A loop glutamine is the landmark of this site, with arginine and leucine side chains of the starting binder gathered around it. It belongs to a HipA N-terminal subdomain 1 domain-containing protein from Saprospirales, and the sequence used may be a single domain. All structures and binding outcomes here are computed, and none is measured.

Target sequence: MFNKLIDRFQVFFKSEDREVDLSTPVDSIAEFDLTYQHLIIGTLQHQDGQWSFAYSEAFKNQNQIKAIVDFPDKDKVYQSSMLFPFFSSRIPSLQRLKIQKAIPENFTMDEVGLLKMFGKQSITNPYQLVSS

Starting minibinder, 64 residues: DKEAEFRRRFRRLARRFRRQVKLWEEWYKENGLSPEDFYKKVLNTFKDYEADIRDLIEYYRKLQ

The predicted pose of the binder on its target:
Amino acid sequence: MFNKLIDRFQVFFKSEDREVDLSTPVDSIAEFDLTYQHLIIGTLQHQDGQWSFAYSEAFKNQNQIKAIVDFPDKDKVYQSSMLFPFFSSRIPSLQRLKIQKAIPENFTMDEVGLLKMFGKQSITNPYQLVSS
Amino acid sequence: DKEAEFRRRFRRLARRFRRQVKLWEEWYKENGLSPEDFYKKVLNTFKDYEADIRDLIEYYRKLQ
């Protein structure tokens, strides 16, 4: 059991003193809705090597829910070649045995896949991230 | 060697923690966000790091 689990994840643990950083393939296409109780707050996308986040029109047309502290400008399309910390922080360490046991045998190990599997909820905010 | 593997994994968790704090710091500086909100992110990141360490210790104990 132990060796079997370790063998699957060895690529992430073999670098001395360094965990291999997760990445997103340049040609990967992904879309997630950030939601709060049926309202789509905004959309996180990856295309052509770029992550983007933008608030939805529905969110911008209401004033009961304030902008996320991390994304204070409701009218800005946030862009980065690296996954924003607000979302990447939802991905747990692959060194946790409980996490390794939860990952299926044929799983593609990248940020998009891990966000789909583990990123729906956050311990620091009430927003749910749903793959679309 | 089990002890060498434990030390490697421990150092990787420490590096992960430092990287996450650095990413939050860069984000907050770039976007002009408050130091108070940054410190809250650091505290939450530290809670995750503490949990990772506890998991590693338990893992090592099961190998004994």
């Amino acid at each position: 059991m132990f060796n079997k689990l370790i063998d699957r994840f060895q690529v992430f643990f073999k670098s001395e003193d360094r965990e291999v950083d997760l990445s997103t393939p340049v040609d990967s296409i992904a879309e997630f809705d950030l939601t709060y109780q049926h309202l789509i707050i905004g959309t996180l996308q990856h295309q052509d090597g770029q992550w983007s986040f933008a608030y939805s029109e529905a969110f911008k047309n209401q004033n009961q829910i304030k902008a996320i502290v991390d994304f204070p400008d409701k009218d800005k399309v946030y862009q980065s070649s690296m996954l924003f910390p607000f979302f990447s922080s939802r991905i747990p360490s692959l060194q946790r045995l409980k996490i390794q046991k939860a990952i299926p045998e044929n799983f593609t190990m990248d940020e998009v896949g891990l966000l789909k599997m583990f990123g729906k909820q956050s311990i620091t905010n009430p927003y749910q991230l749903v793959s679309s | 060697d089990k002890e060498a593997e434990f030390r490697r994994r421990f150092r990787r968790l420490a590096r992960r923690f430092r990287r996450q704090v650095k990413l939050w710091e860069e984000w907050y500086k770039e976007n002009g966000l408050s130091p108070e909100d940054f410190y809250k992110k650091v505290l939450n990141t530290f809670k995750d790091y503490e949990a990772d360490i506890r998991d590693l210790i338990e893992y090592y104990r099961k190998l004994q």

The binder has two helices joined by a loop. Arginines on the first helix face that glutamine, target Q95, and an acidic loop running through target D17, E19 and D21. Farther along, binder W24 and W27 settle around target P85 and its aromatic neighbours. The second helix reaches target V69, D70, T124, R96 and F2. This design is the current lead at the outset, and an edit carries forward only if it improves the prediction.

The first design makes Q20L, at a first-helix glutamine with no steady target contact. In this mutant, predicted binding is greatly diminished. The binder can no longer be placed with confidence, a result the contacts of Q20 do not explain.

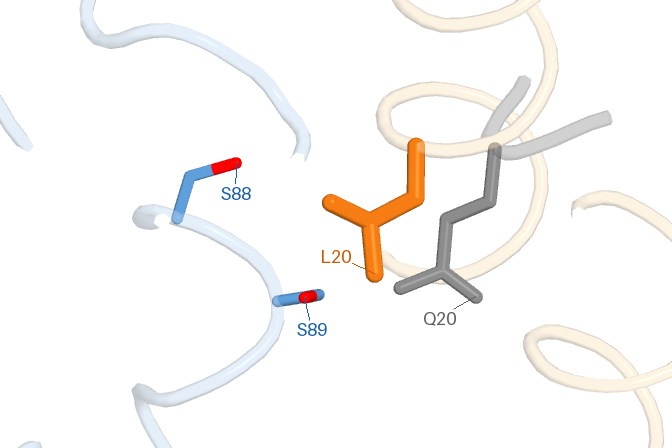
Q20L, with the old side chain in gray, the new one in orange and target S88 and S89 in blue. Dashes in these pictures mark polar contacts in a single prediction; the discussion ignores those that don't recur across predictions.

R16L replaces a first-helix arginine that hydrogen-bonds to the backbone of target I91 and rests against S93. The effect on modelled binding is severely detrimental. No reliable complex emerges, plausibly because leucine has neither the reach nor the hydrogen-bond donors of arginine.

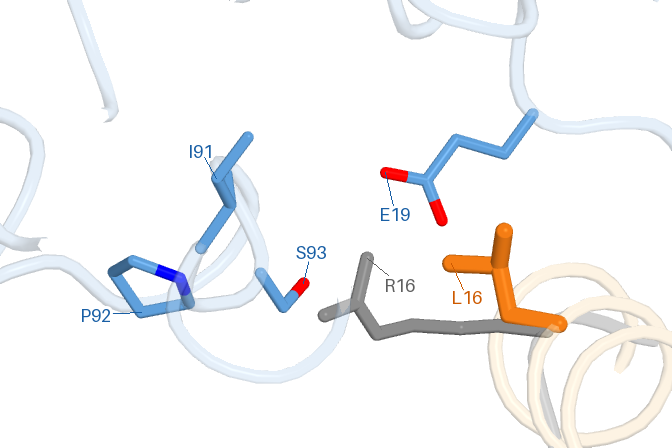
R16L, overlaid on the earlier pose, beside target E19, I91, P92 and S93.

R9K changes a first-helix arginine lying against target Q95. The edit is a predicted loss for binding. Lysine still touches Q95 and forms a backbone hydrogen bond with it, while binder R15 picks up target E19, so the contacts give no clear reason for the decline.

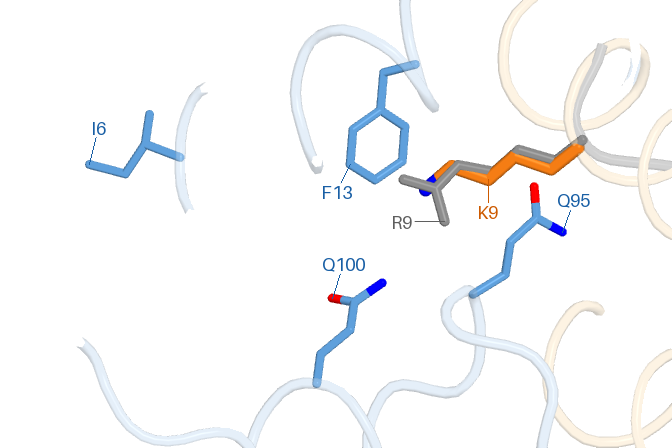
R9K among target I6, F13, Q95 and Q100.

A51W enlarges a second-helix alanine that just grazes target R96. If it is introduced, the computed verdict for binding is impairment. The tryptophan finds no steady partner, and binder R12 loses target E19. The position probably offers no pocket for a large ring.

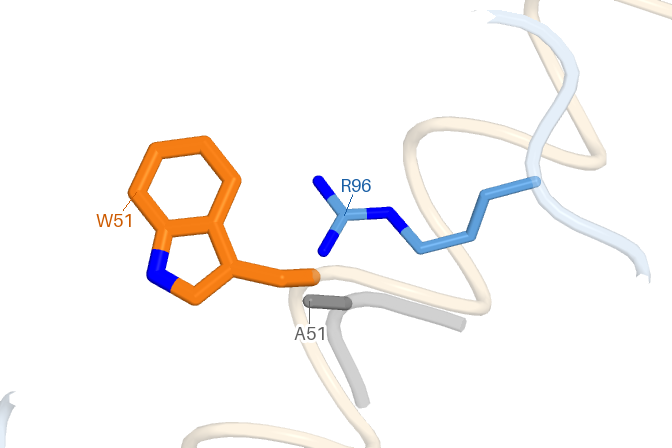
A51W beside target R96.

D37E lengthens a second-helix aspartate that sits against target V69. Checked in silico, it looks like an upgrade, and this design becomes the current lead. Glutamate keeps the V69 contact, while binder L33 shifts from target D70 and P72 to V69. With the charge unchanged, the extra methylene may simply fit this edge better.

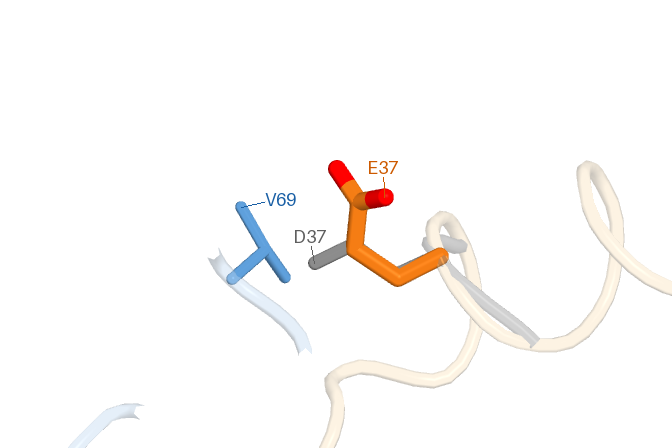
D37E beside target V69.

The next design combines L13I, N44D, D48I and Y60F. Beforehand, L13 on the first helix touches target Q95; on the second, N44 touches target T124, D48 brushes target I123, and Y60 has no steady partner. In this mutant, predicted binding is enhanced, and all four edits join D37E in the current lead. I13 and D44 keep the old contacts, I48 covers target I123 and T124, and F60 meets target L97. Binder R9 also reaches L97, binder Y28 hydrogen-bonds to target D70, and binder L33 moves from target V69 back to P72. Better hydrophobic packing is a reasonable explanation, but no single edit can take the credit.

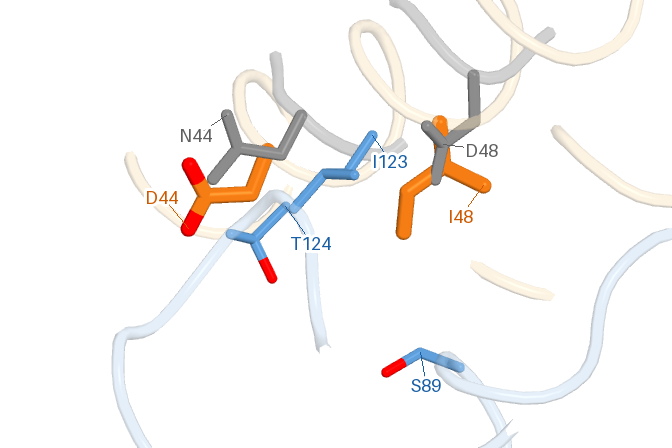
D48I and N44D with target S89, I123 and T124.

R12K alters a first-helix arginine that hydrogen-bonds to the backbone of target E16 and touches D17 and Q95. Its effect on predicted binding is detrimental. Lysine retains only Q95, suggesting that it takes the broader guanidinium group to bridge the two target loops.

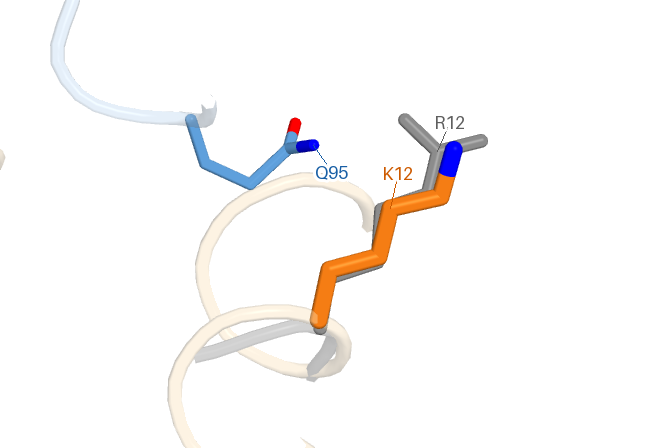
R12K near target Q95, with the old binder overlaid on the new pose.

R16Y puts a ring in place of the arginine that engages target S93 and the I91 backbone. The edit is a large predicted loss for binding. The model finds no dependable placement. Tyrosine can donate a hydrogen bond, but it lacks the charge and probably the geometry needed here.

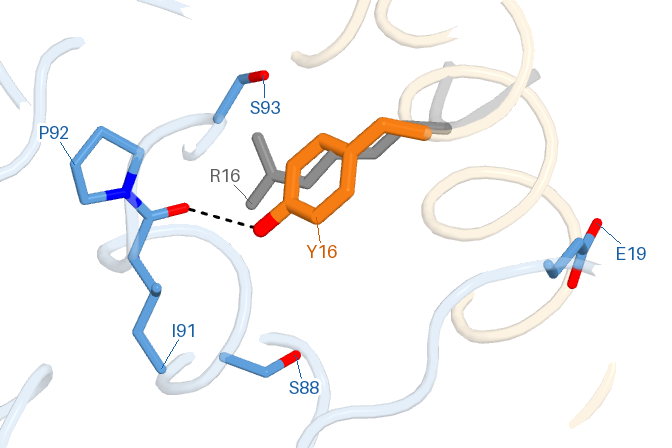
R16Y among target E19, S88, I91, P92 and S93.

R19E reverses the charge of a first-helix residue salt-bridged to target D21. With it introduced, the computed verdict is severe impairment. The binder's position becomes uncertain, as might be expected when attraction to an acidic loop turns into repulsion.

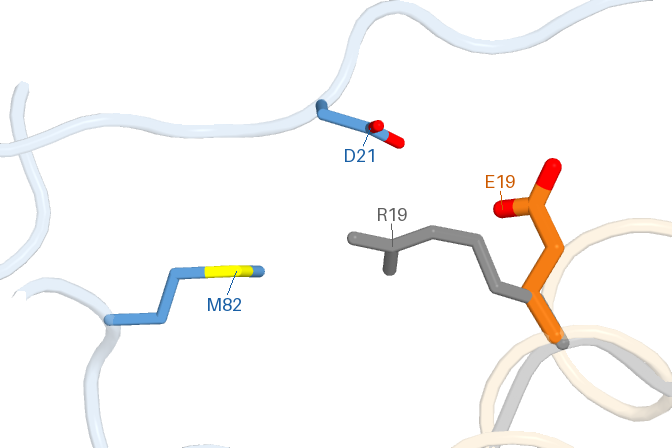
R19E, overlaid on the earlier pose, near target D21 and M82.

I13P changes the first-helix isoleucine resting on target Q95. Checked in silico, it looks like a major downgrade. No convincing complex forms. Proline lacks the backbone hydrogen a helix needs, so it likely distorts the segment carrying binder R12 and R16.

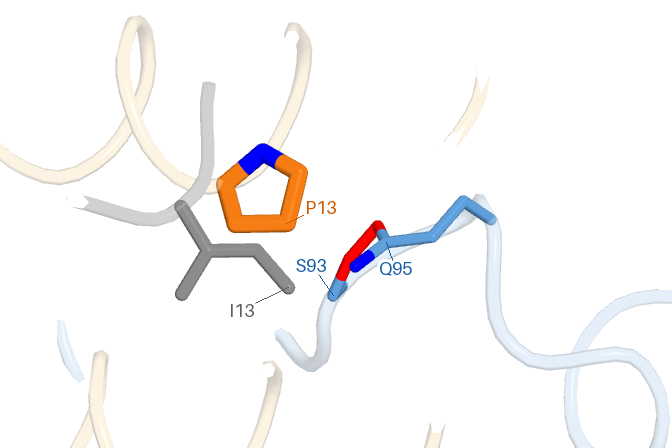
I13P beside target S93 and Q95.

Y28R replaces a tyrosine late in the first helix that hydrogen-bonds to target D70. The mutant's predicted binding is sharply diminished. Despite its complementary charge, arginine makes no lasting contact. Binder W27 loses target Y78 and binder L33 loses P72, although binder E5 and L63 gain target I6 and F2. The tyrosine ring may help organize this end of the interface.

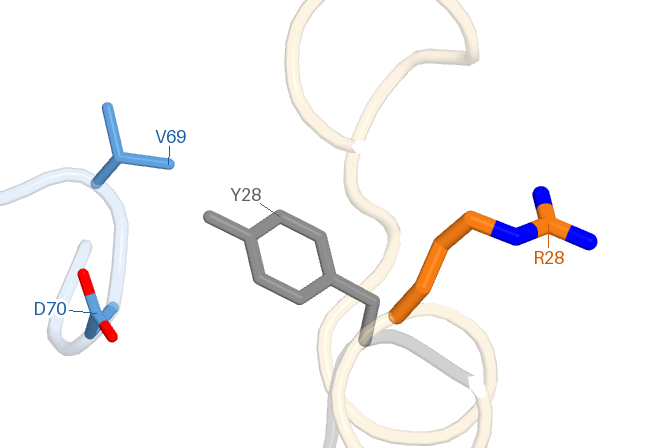
Y28R with target V69 and D70.

R11H removes a first-helix arginine salt-bridged to target E16 and D17. The effect on modelled binding is about neutral, and the current lead stands. Histidine holds no steady contact, but among other shifts binder R15 forms a salt bridge with D17, which may compensate.

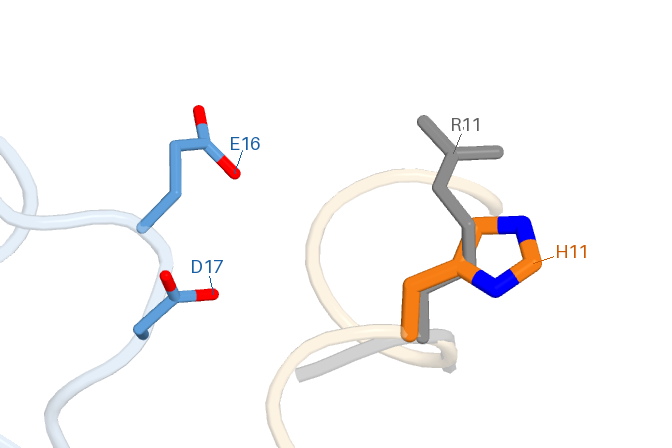
R11H with target E16 and D17.

Q20R changes the glutamine that, in the current lead, lightly brushes target S89. The edit is a heavy loss for computed binding. Arginine does hydrogen-bond to the backbone of target S88, S89 and I91, yet binder Y28 lets go of target D70 and binder L33 of P72. The new bonds may come at the expense of the fit elsewhere.

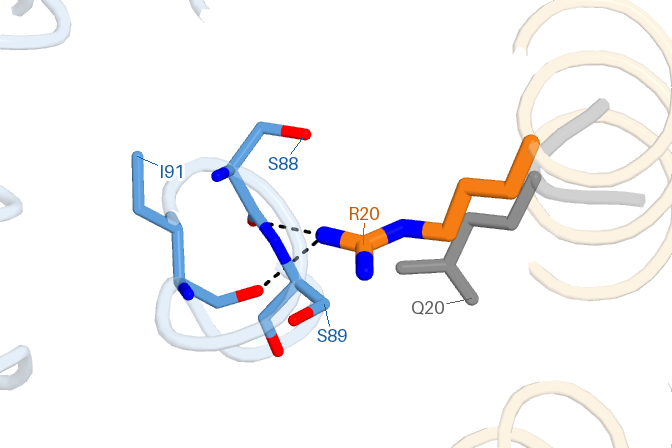
Q20R with target S88, S89 and I91.

L33E puts a charge on the binder's connecting loop, where leucine lies against target D70 and P72. If it is introduced, the predicted verdict is severe impairment. Glutamate has no stable partner, and binder W27 loses both target F71 and its hydrogen bond to the D70 backbone. Lost nonpolar packing and repulsion from D70 are both likely causes.

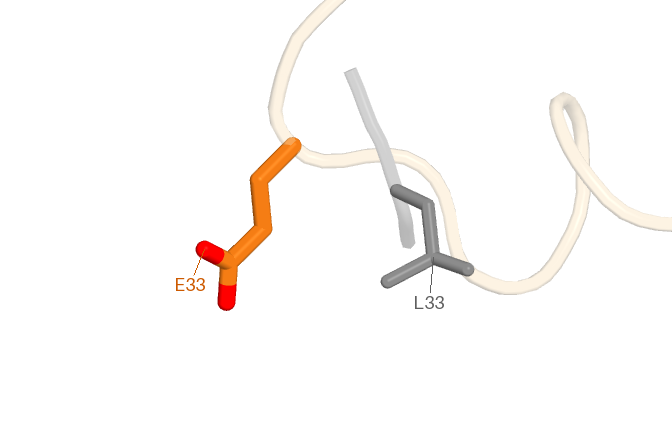
L33E, with the old binder overlaid on the new pose and no target residue near enough to draw.

R16I substitutes a branched hydrocarbon for the arginine at target I91 and S93. In silico, it looks like a steep downgrade. The complex cannot be modelled reliably. Like leucine, isoleucine has no side-chain donor to offer the target backbone, which probably matters.

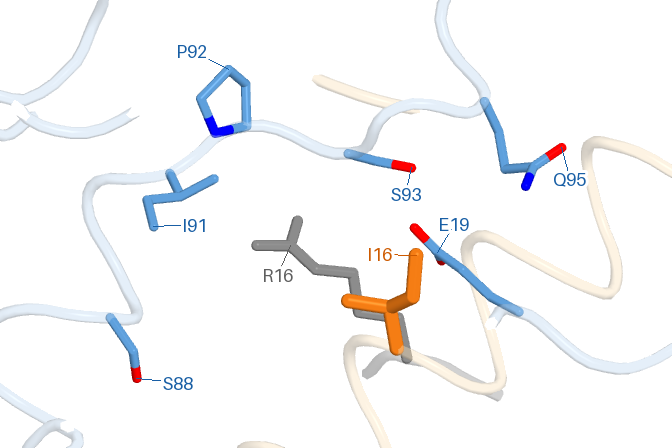
R16I, overlaid on the earlier pose, among target E19, S88, I91, P92, S93 and Q95.

D44K reverses the charge of the second-helix aspartate touching target T124. In this mutant, modelled binding is greatly diminished. Lysine still touches T124, so the local contact does not explain the result. Farther along, binder Y59 loses target K101 and binder F60 loses L97, while binder D55 gains a salt bridge to target K98, hinting that the helix shifts.

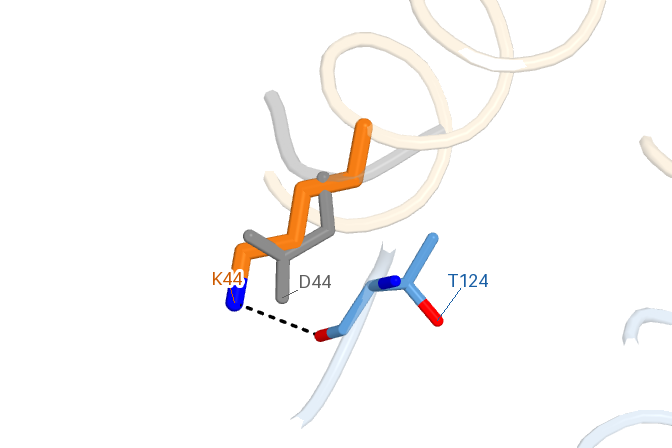
D44K beside target T124.

A51E replaces the second-helix alanine, which now only skims target I123. The effect on predicted binding is favorable, and the edit joins the current lead. Glutamate packs against I123, binder D55 reaches target K98, and binder R16 gains a salt bridge to target E19. A flexible acid may fit where tryptophan does not, perhaps helped by nearby target R96, though E51 itself shows no salt bridge.

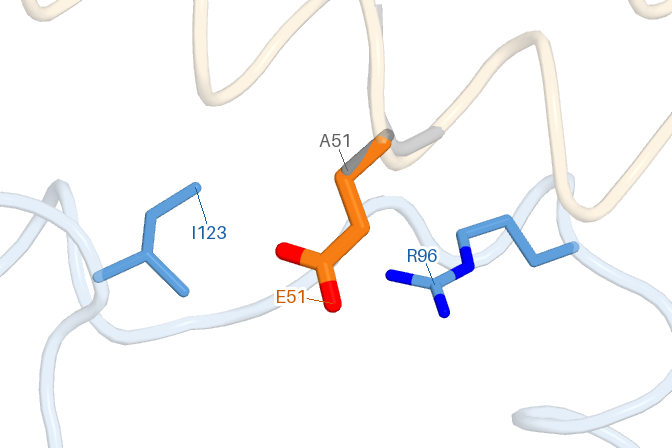
A51E with target R96 and I123.

R9K is now made in a setting where the arginine touches target Q95 and L97 and hydrogen-bonds to Q100 and the Q95 backbone. Here it is a large predicted loss for binding. Lysine keeps only the Q95 interactions, and the neighbouring arginines rearrange, with binder R12 taking the salt bridge to target E19 from R16. The penalty exceeds the earlier one, probably because R9 now does more.

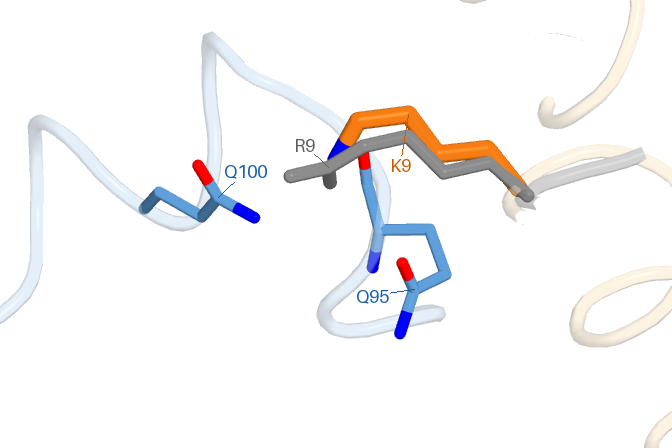
R9K near target Q95 and Q100, with the old binder overlaid on the new pose.

R16S shortens an arginine that now pairs with target E19, lies against P92 and S93, and hydrogen-bonds to the I91 backbone. With it introduced, the computed verdict is severe impairment. Serine keeps none of these contacts, presumably being too short, and new contacts from binder Q20 to target S88 and S89 do not make up the difference.

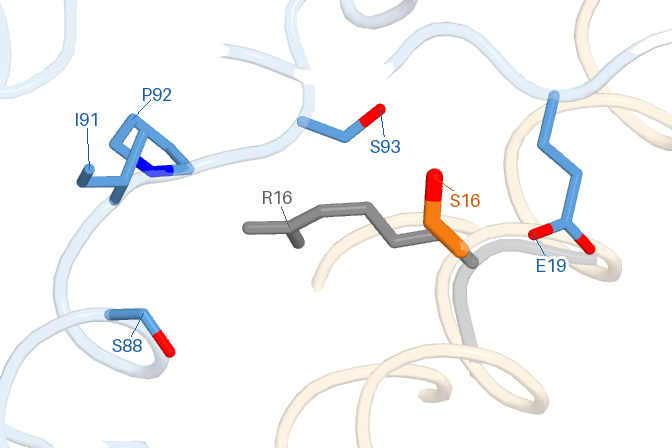
R16S among target E19, S88, I91, P92 and S93.

The best design carries L13I, D37E, N44D, D48I, A51E and Y60F. It is predicted to bind far better than the start, and its interface is modelled with confidence.

Final sequence: DKEAEFRRRFRRIARRFRRQVKLWEEWYKENGLSPEEFYKKVLDTFKIYEEDIRDLIEYFRKLQ

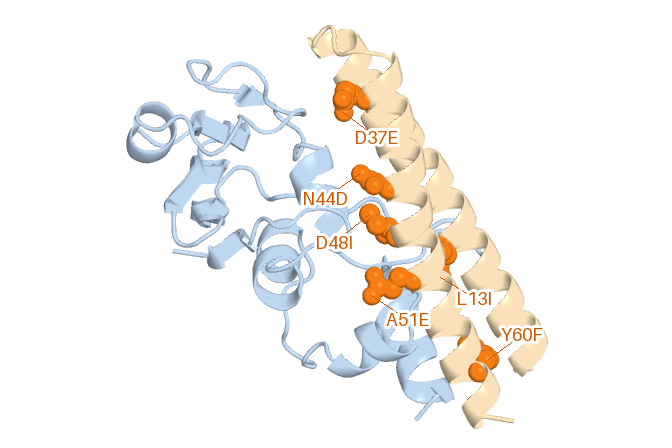
The whole final complex, with the target pale blue, the binder pale orange and side chains that differ from the start as orange spheres.

The predictions favor an arginine-rich first helix spanning the target's acidic loop and the loop around Q95. Binder R16 is the clearest requirement, since leucine, isoleucine, tyrosine and serine all fare far worse. Binder positions 9 and 12 prefer arginine to lysine, and position 19 should stay positive opposite target D21, while position 11 tolerates histidine. Around target D70, P72 and P85, the models favor keeping binder Y28 and a nonpolar L33 beside W24 and W27, though the case for the tryptophans rests on contacts alone.

On the second helix, the predictions favor glutamate at 37 and 51. Hydrophobic I48 against target I123 and F60 against target F2 and L97 are supported only as a group with I13 and D44. The salt bridges from binder K41 to target D70, and from binder D52 and D55 to target R96, remain untested. In the binder, the models argue against proline at 13, glutamate at 19 or 33, arginine at 28, lysine at 44 and tryptophan at 51. They also favor leaving Q20 alone: it hardly touches the target, yet both leucine and arginine there are predicted to be very costly.